# A nanobody against antibiotic biosynthesis monooxygenase, swap by swap

Our target was an antibiotic biosynthesis monooxygenase from Actinomycetota.

Target sequence: MPTLRIEHPITDYQTWRGAFDSFAPAREKAGVQQHRILLPVDDQQYVTVDLDFATIEAAQRFRAFLETTVWSDPDRAPALAGTPRTRILTPPDSDR

Starting nanobody, numbered sequentially along the chain: EVQLVESGGGLVQAGGSLRLSCVASGIELFHFRMAWYRQPPGNERDWVATIISKSIEYADSVKGRFTVSRDNAKNTLYLQMNSLEPEDTATYYCWDDFFEIWGQGTLVTVSS

In silico complex, binder last:
Amino acid sequence: MPTLRIEHPITDYQTWRGAFDSFAPAREKAGVQQHRILLPVDDQQYVTVDLDFATIEAAQRFRAFLETTVWSDPDRAPALAGTPRTRILTPPDSDR
Amino acid sequence: EVQLVESGGGLVQAGGSLRLSCVASGIELFHFRMAWYRQPPGNERDWVATIISKSIEYADSVKGRFTVSRDNAKNTLYLQMNSLEPEDTATYYCWDDFFEIWGQGTLVTVSS
């Protein structure tokens, strides 16, 4: 199951979380099956988010939406405090 | 479920004005690229305007006469139509780009 991993600096978690929650319908439409939010123990002004998808294509499409429509607009991403870093990840081959 | 519902259409004389509304449910309109389209009788849907955050683009045929706005508290997208001409007669549709959904449309008829 592919995972879109996102990480970036934030101004504060509460503001970031409000914006994140408001995009729940978009995540459902995009096929996000579950998410995980974690903060570094040594940096509370930084967030990591994993979004799990059924396909790599769905993860790529949602990343493009975030890059072109959400992160480019301070009103849609009010807590964004630096450039997001992203990766699309797959589980390793478990048959080894 | 995400839905868009247009309203405010009707019969108006040339030179008149109307304001169309598009109310969304299931999403917050503010988060998405939205557009107005229109379909003249017997023709294909034509693009009218797109709102991208604070940036708005208009088709040349309506520029200066039509204005798009949103009210985030009412979750509503507006199309203010001024100086209406008979060629503006059409069914007007609201469109959400991300969800790829249309409203049911609202008919505008501009008489001579």

Nothing here was measured in a laboratory: the structures and the binding effects are all computational predictions.

## 1. F30N/F99G

We began with F30N/F99G, in the binder's CDR1 and CDR3 loops, and predicted binding was greatly reduced. In the starting design, F30 lay against the target's loop residues D75 and R76, with its backbone hydrogen-bonded to R76. F99 rested on P25 and K29 in a target helix.

The candidate could not be placed reliably, so we had no new contacts to inspect. Removing both large rings may have cost too much buried surface, but we could not divide the blame between the swaps. The starting design remained the incumbent, our best so far.

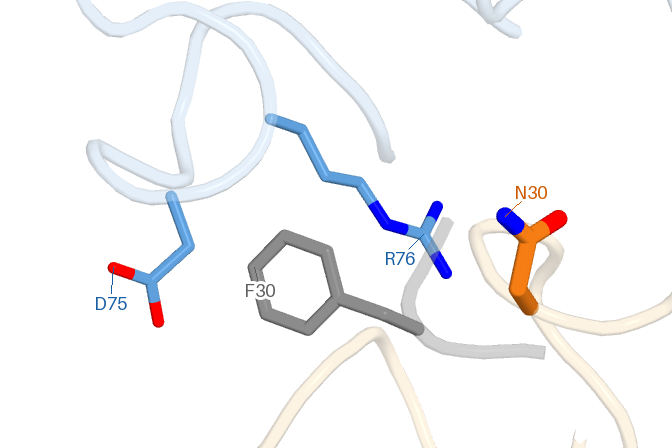
F30N beside target D75 and R76, with the old side chain in gray, the new one in orange and target residues in blue. In every panel, a dashed line is a polar contact in that particular model; the description keeps to bonds found in a majority of the models.

## 2. I52D

Next came I52D, in CDR2, which greatly improved predicted binding. The isoleucine had only grazed the target's R76, whereas the aspartate formed a salt bridge with it. Arginine carries a positive charge on a group rich in hydrogen-bond donors, so a carboxylate is a natural partner, and that pairing probably drove the gain.

There were adjustments elsewhere. Binder I27 settled against target P25, while binder H31 stopped packing against target S22, and binder K54 lost its salt bridge to target D75. Evidently that bridge was expendable. This candidate became the incumbent, and we carried D52 forward.

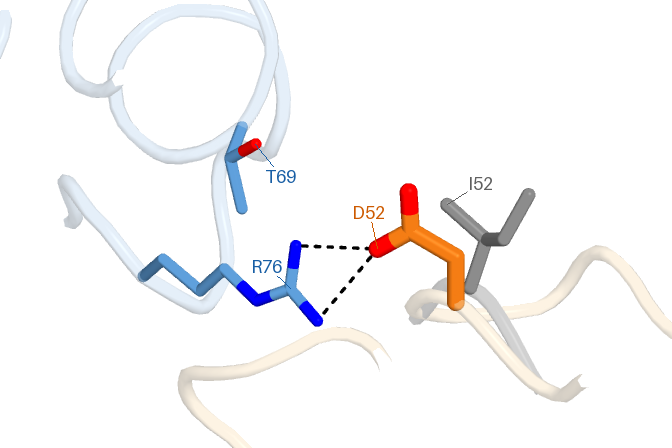
I52D, shown with target T69 and R76.

## 3. H31D

With H31D, in CDR1, predicted binding was sharply reduced. The histidine had donated or accepted a hydrogen bond at the target's S22, leaned on F23, and held R76 through its backbone. With aspartate there, no dependable binding arrangement emerged.

You might have expected another acid to be welcome near R76. But this side chain also faced the ring of F23, where a short, charged group would plausibly lose its surrounding water and get little in return. We kept H31.

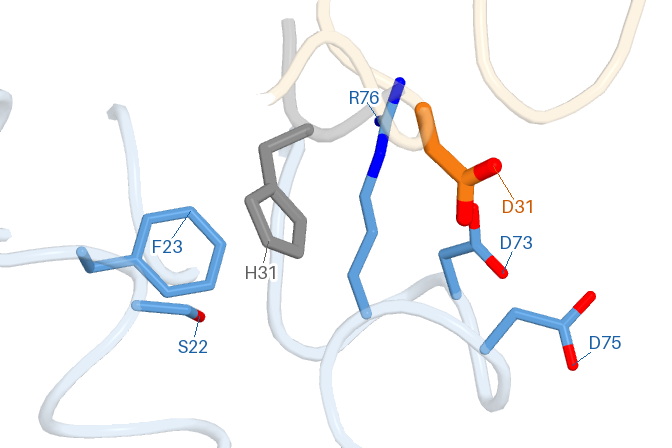
H31D laid onto the earlier design's pose, with target S22, F23, D73, D75 and R76.

## 4. I27S/F32I

The CDR1 pair I27S/F32I also left predicted binding much reduced. In the incumbent, I27 touched the target's P25, and F32 sat against a nonpolar patch formed by the helical residues F23, A26 and F65.

The candidate's position on the target was too uncertain to interpret. Serine offers little nonpolar surface, and isoleucine lacks the reach and flat face of phenylalanine, so either swap could have loosened the fit. Neither was retained.

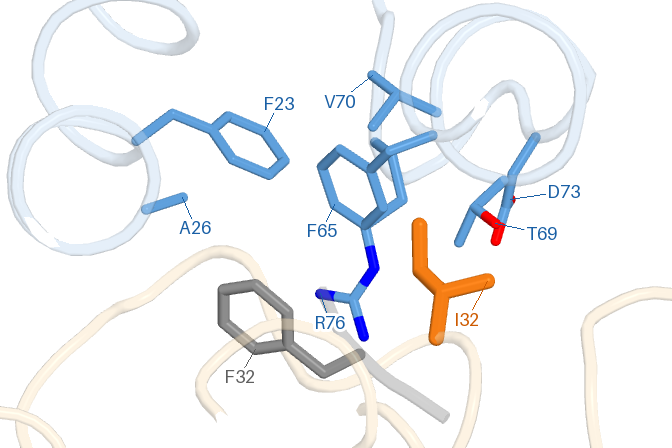
F32I among target F23, A26, F65, T69, V70, D73 and R76.

## 5. F30Y/H31G

Staying in CDR1, we tried F30Y/H31G, and predicted binding was reduced by a wide margin. Again there was no trustworthy model of the complex.

Tyrosine added a hydroxyl to the ring that had lain against target D75 and R76. Glycine removed the side chain that had met target S22 and F23, and may have loosened a stretch of backbone that bonded to R76. Glycine looked the more disruptive swap, though this pair could not establish that. The incumbent stayed.

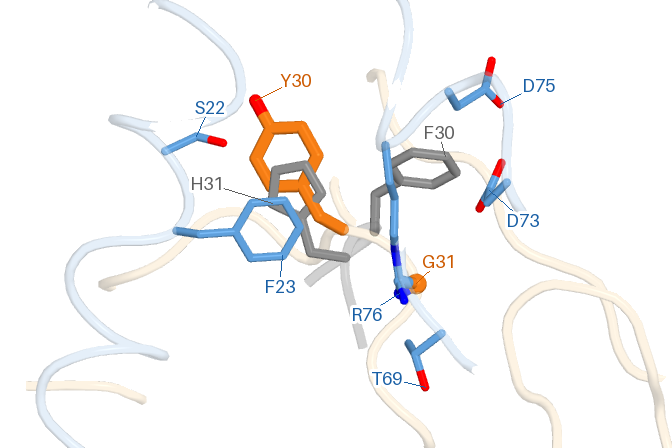
F30Y/H31G, with target S22, F23, T69, D73, D75 and R76.

## 6. F32L

Then we took F32L on its own. Predicted binding was greatly reduced. Leucine made a backbone hydrogen bond to the target's R76, but it no longer packed against F23, A26 and F65 as phenylalanine had.

The effects spread. Binder H31 lost its backbone bond to R76, and binder F98 pulled away from target A26 and K29. New contacts from binder V2, I27 and H31, to target K29, A26 and S22 respectively, did not make up for this. The likely lesson was that a nonpolar side chain was not enough: this patch seemed to need the size and shape of the aromatic ring. We kept F32.

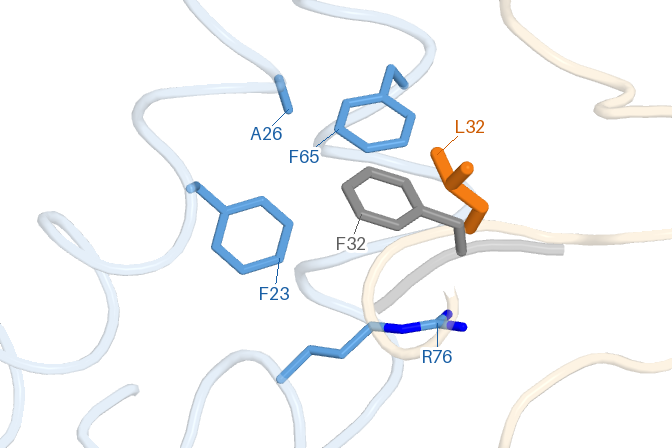
F32L, shown with target F23, A26, F65 and R76.

## 7. D52P

Back in CDR2, D52P produced a large reduction in predicted binding. The salt bridge to target R76 gave way to a faint touch from proline, and binder I27 lost contact with target P25.

Notice that this undid the contacts gained with I52D. Proline may also have constrained the loop, but the simplest reading was that, like isoleucine, it had no charge to offer the arginine. D52 stayed.

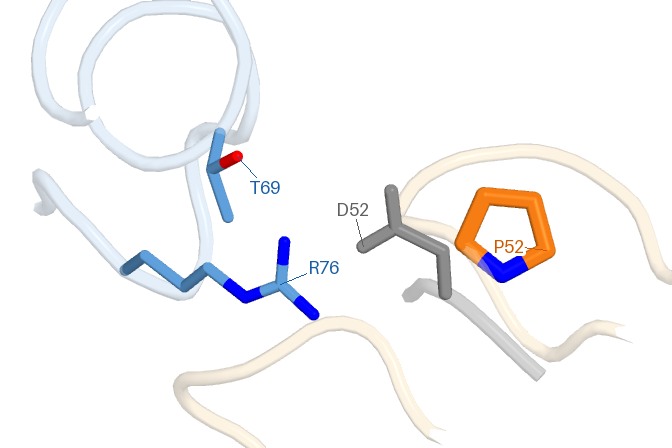
D52P, shown with target T69 and R76.

## 8. H31Y/R33W

What about larger rings in CDR1? For H31Y/R33W, predicted binding was strongly reduced. Tyrosine lay against target S22, F23 and R76, but both the histidine's hydrogen bond to S22 and its backbone bond to R76 were gone. At position 33, arginine had only skimmed R76, and tryptophan found no consistent contact with the target.

The added bulk may have nudged the loop out of its hydrogen-bonding position, though we could not tell which ring was responsible. We dropped both swaps.

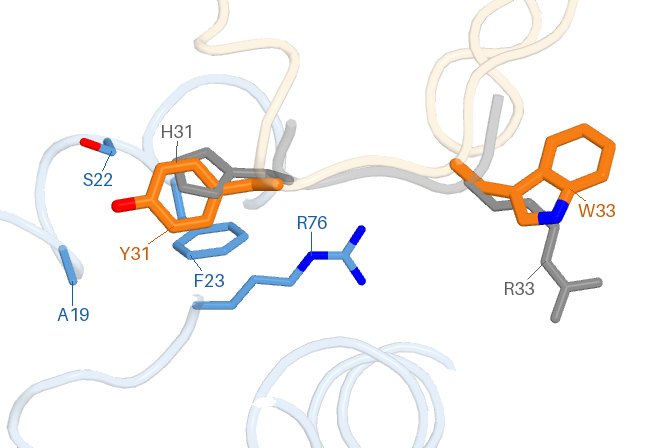
H31Y/R33W, with target A19, S22, F23 and R76.

## 9. F30H/S53G

The candidate F30H/S53G, spanning CDR1 and CDR2, improved predicted binding. H30 preserved the backbone hydrogen bond to target R76 but gave up the phenylalanine's packing against D75 and R76. G53 lost the serine's hydrogen bond to target D73 and only brushed D73 and R76. Meanwhile, binder H31 went from hydrogen bonding with target S22 to packing against it.

These were mostly losses, so the contacts did not explain the gain. Perhaps a more polar ring and a smaller residue sat more comfortably beside this charged target loop. Without crediting either swap alone, we carried both into the new incumbent.

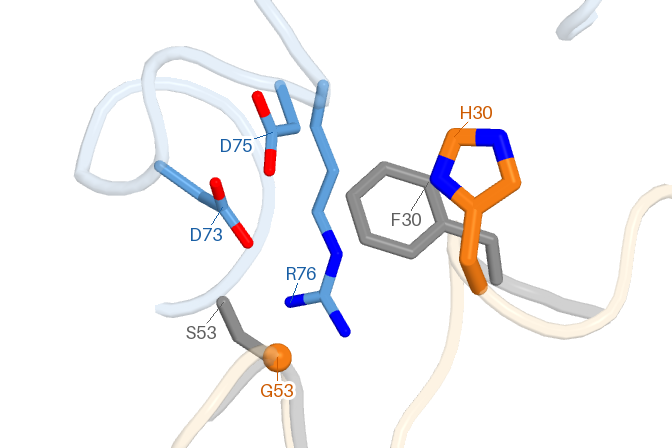
F30H/S53G beside target D73, D75 and R76.

## 10. G26N/D52K

Combining G26N in CDR1 with D52K in CDR2 reduced predicted binding substantially. Position 26 made only glancing contact with target P25, before and after. At position 52, the salt bridge to R76 disappeared, and the lysine instead hydrogen-bonded to the backbone of target T68 and lay against T69.

Reversing the charge beside an arginine was the probable cause, in keeping with the earlier swaps at 52, although a cost from N26 could not be excluded. The incumbent was retained.

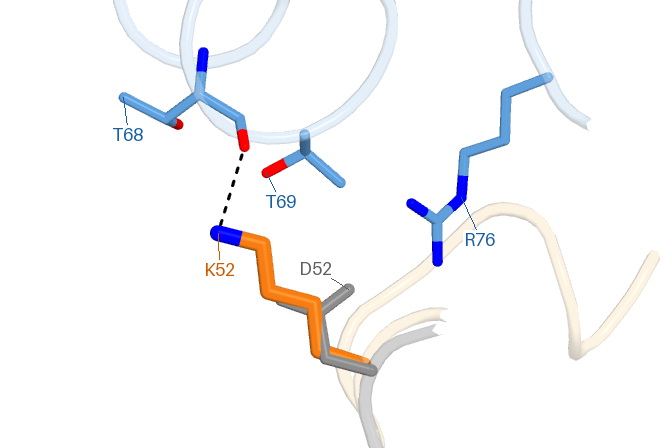
D52K, shown with target T68, T69 and R76.

## 11. G53D

We moved one position along CDR2 to G53D, and predicted binding was greatly reduced. Where glycine had scarcely met the target, aspartate pressed against D73 and brought its negative charge close to both D73 and D75.

Repulsion was the natural inference. Compare this with its neighbor: an aspartate at 52 met the target's arginine, while one at 53 met the target's own aspartates. Charge apparently had to be matched residue by residue along this loop. We kept G53.

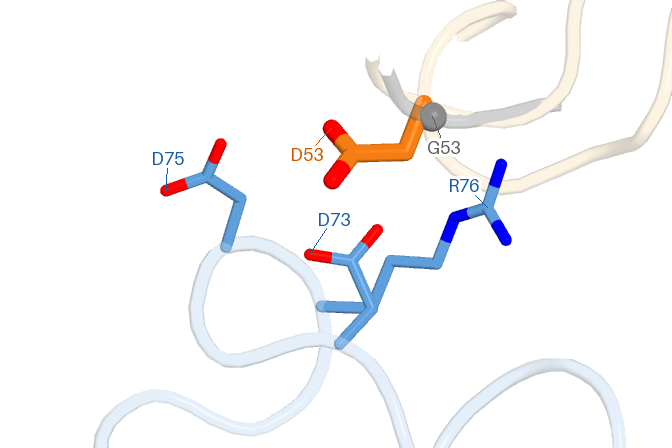
G53D beside target D73, D75 and R76.

## 12. R33E

Another charge reversal, R33E in CDR1, left predicted binding essentially unchanged. Arginine and glutamate each made only marginal contact with target R76, and no salt bridge appeared.

Position 33 seemed too peripheral for the sign of its charge to matter much. An opposite charge in the neighborhood was not enough, and the incumbent kept R33.

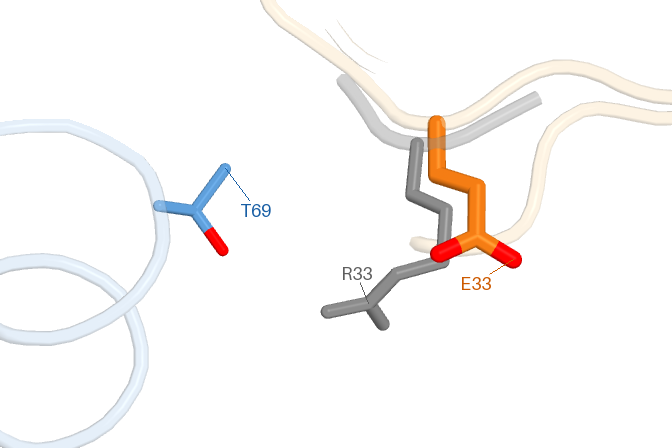
R33E, shown with target T69.

## 13. D52S/F98L

Next was D52S/F98L, in CDR2 and CDR3, for which predicted binding was severely reduced. D52 had supplied the salt bridge to target R76, and F98 had nestled among the target's helical residues A26, K29, F62 and F65. The candidate had no credible placement on the target.

Serine removed the charge and leucine removed the ring, so separate anchors may have weakened together. Their individual costs remained unknown, and neither swap went forward.

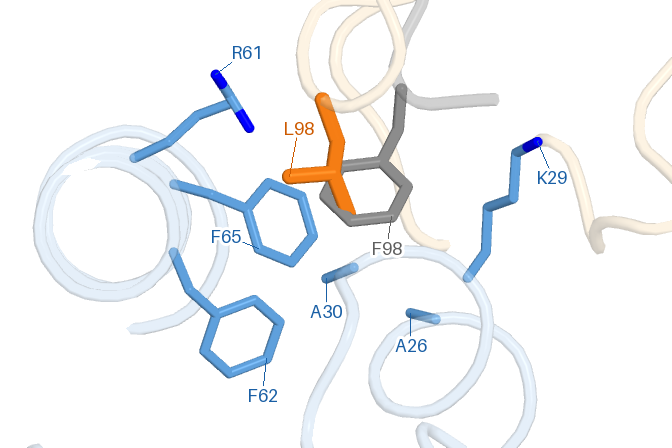
F98L among target A26, K29, A30, R61, F62 and F65.

## 14. F32L/F98Y

Under F32L/F98Y, in CDR1 and CDR3, predicted binding was again much reduced. L32 kept contact with target F65 and the backbone bond to R76, but lost F23 and A26. Y98 stayed against F62 and F65, left A26 and K29, and reached A30 and R61, with a backbone hydrogen bond involving R61.

Around them, binder F99 shifted away from target P25 and onto A30, and binder H31 lost its backbone bond to R76. Binder V2 and I27 picked up target K29 and A26, as they had with F32L alone. Since that swap had already been costly by itself, we could not convict the tyrosine, only say that it brought no rescue. Both phenylalanines stayed.

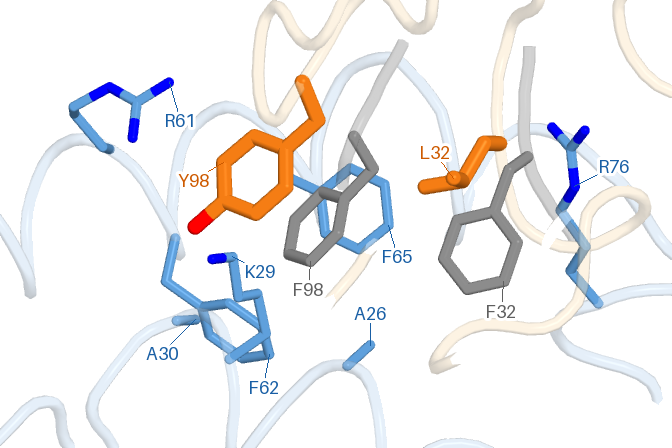
F32L/F98Y, with target A26, K29, A30, R61, F62, F65 and R76.

## 15. H31L/R33K

The CDR1 pair H31L/R33K gave improved predicted binding. Leucine maintained the histidine's contacts with target S22 and F23 and its backbone bond to R76, and now packed against R76 as well. K33, like the arginine before it, hardly touched R76.

A medium-sized nonpolar side chain plausibly suited the F23 ring and the hydrocarbon stem of R76. Aspartate and glycine had offered little such surface, while the tyrosine candidate had lost the backbone bond. That made L31 the likelier contributor, but it was never tested alone. Both swaps entered the new incumbent.

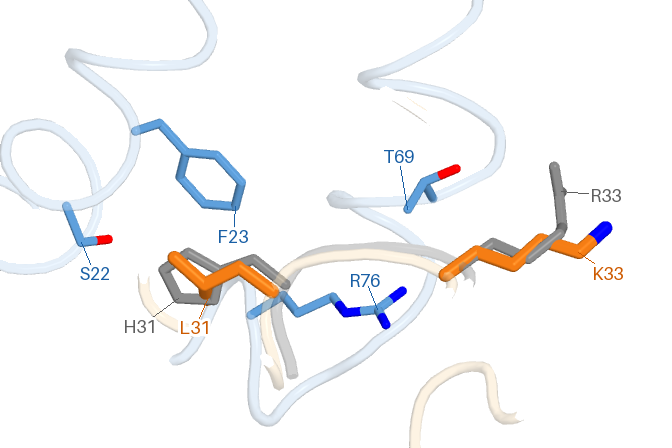
H31L/R33K, with target S22, F23, T69 and R76.

## 16. E57D

With E57D, in CDR2, predicted binding was about the same. Neither glutamate nor aspartate made lasting contact with the target, so shortening the side chain while preserving its charge presumably changed little at the interface. We kept E57.

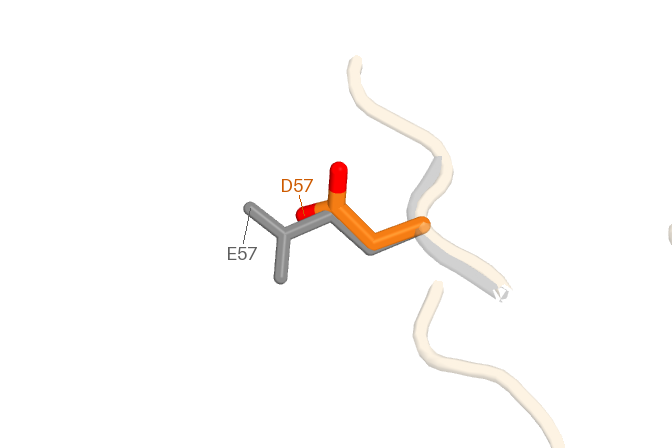
E57D, with no target residue close enough to be drawn.

## What the predictions favored

The best design overall was candidate 15, carrying F30H/H31L/R33K/I52D/S53G. Its predicted binding was greatly improved over the start, and its interface was modelled with confidence.

Final nanobody sequence: EVQLVESGGGLVQAGGSLRLSCVASGIELHLFKMAWYRQPPGNERDWVATIDGKSIEYADSVKGRFTVSRDNAKNTLYLQMNSLEPEDTATYYCWDDFFEIWGQGTLVTVSS

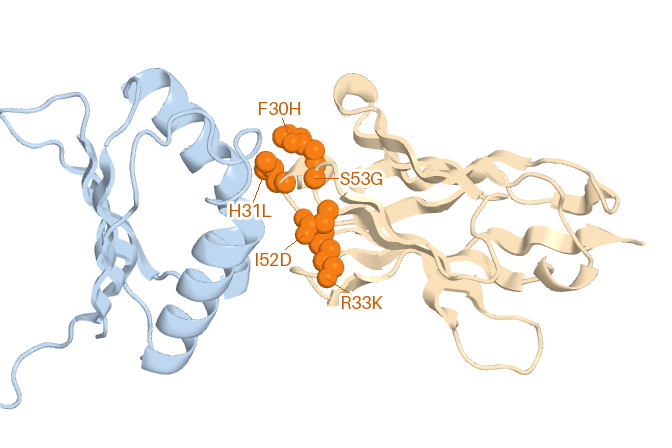
The whole final complex, with the target in pale blue, the binder in pale orange and the side chains that differ from the start as orange spheres.

So what did this target want? First, the predictions favored a binder that surrounded the target's R76. Binder D52 supplied a salt bridge, the clearest gain from a lone swap, while the backbones of H30, L31 and F32 supplied hydrogen bonds.

Second, they favored nonpolar cover over the target's helices. Binder F32 met F23, A26 and F65, and that ring had the most direct support. F98 met A26, K29, F62 and F65, F99 met P25, A26 and K29, and I27 met P25, though these residues were only ever changed in pairs. At binder position 31, a medium-sized nonpolar side chain appeared to suit target S22, F23 and R76. Histidine at 30 and glycine at 53 were favored together, while 33 and 57 tolerated modest side-chain changes, even a charge reversal at 33.

Finally, the predictions argued against giving up the negative charge at binder position 52, shrinking the ring at 32, or placing an aspartate either at 31, against target F23, or at 53, beside target D73 and D75.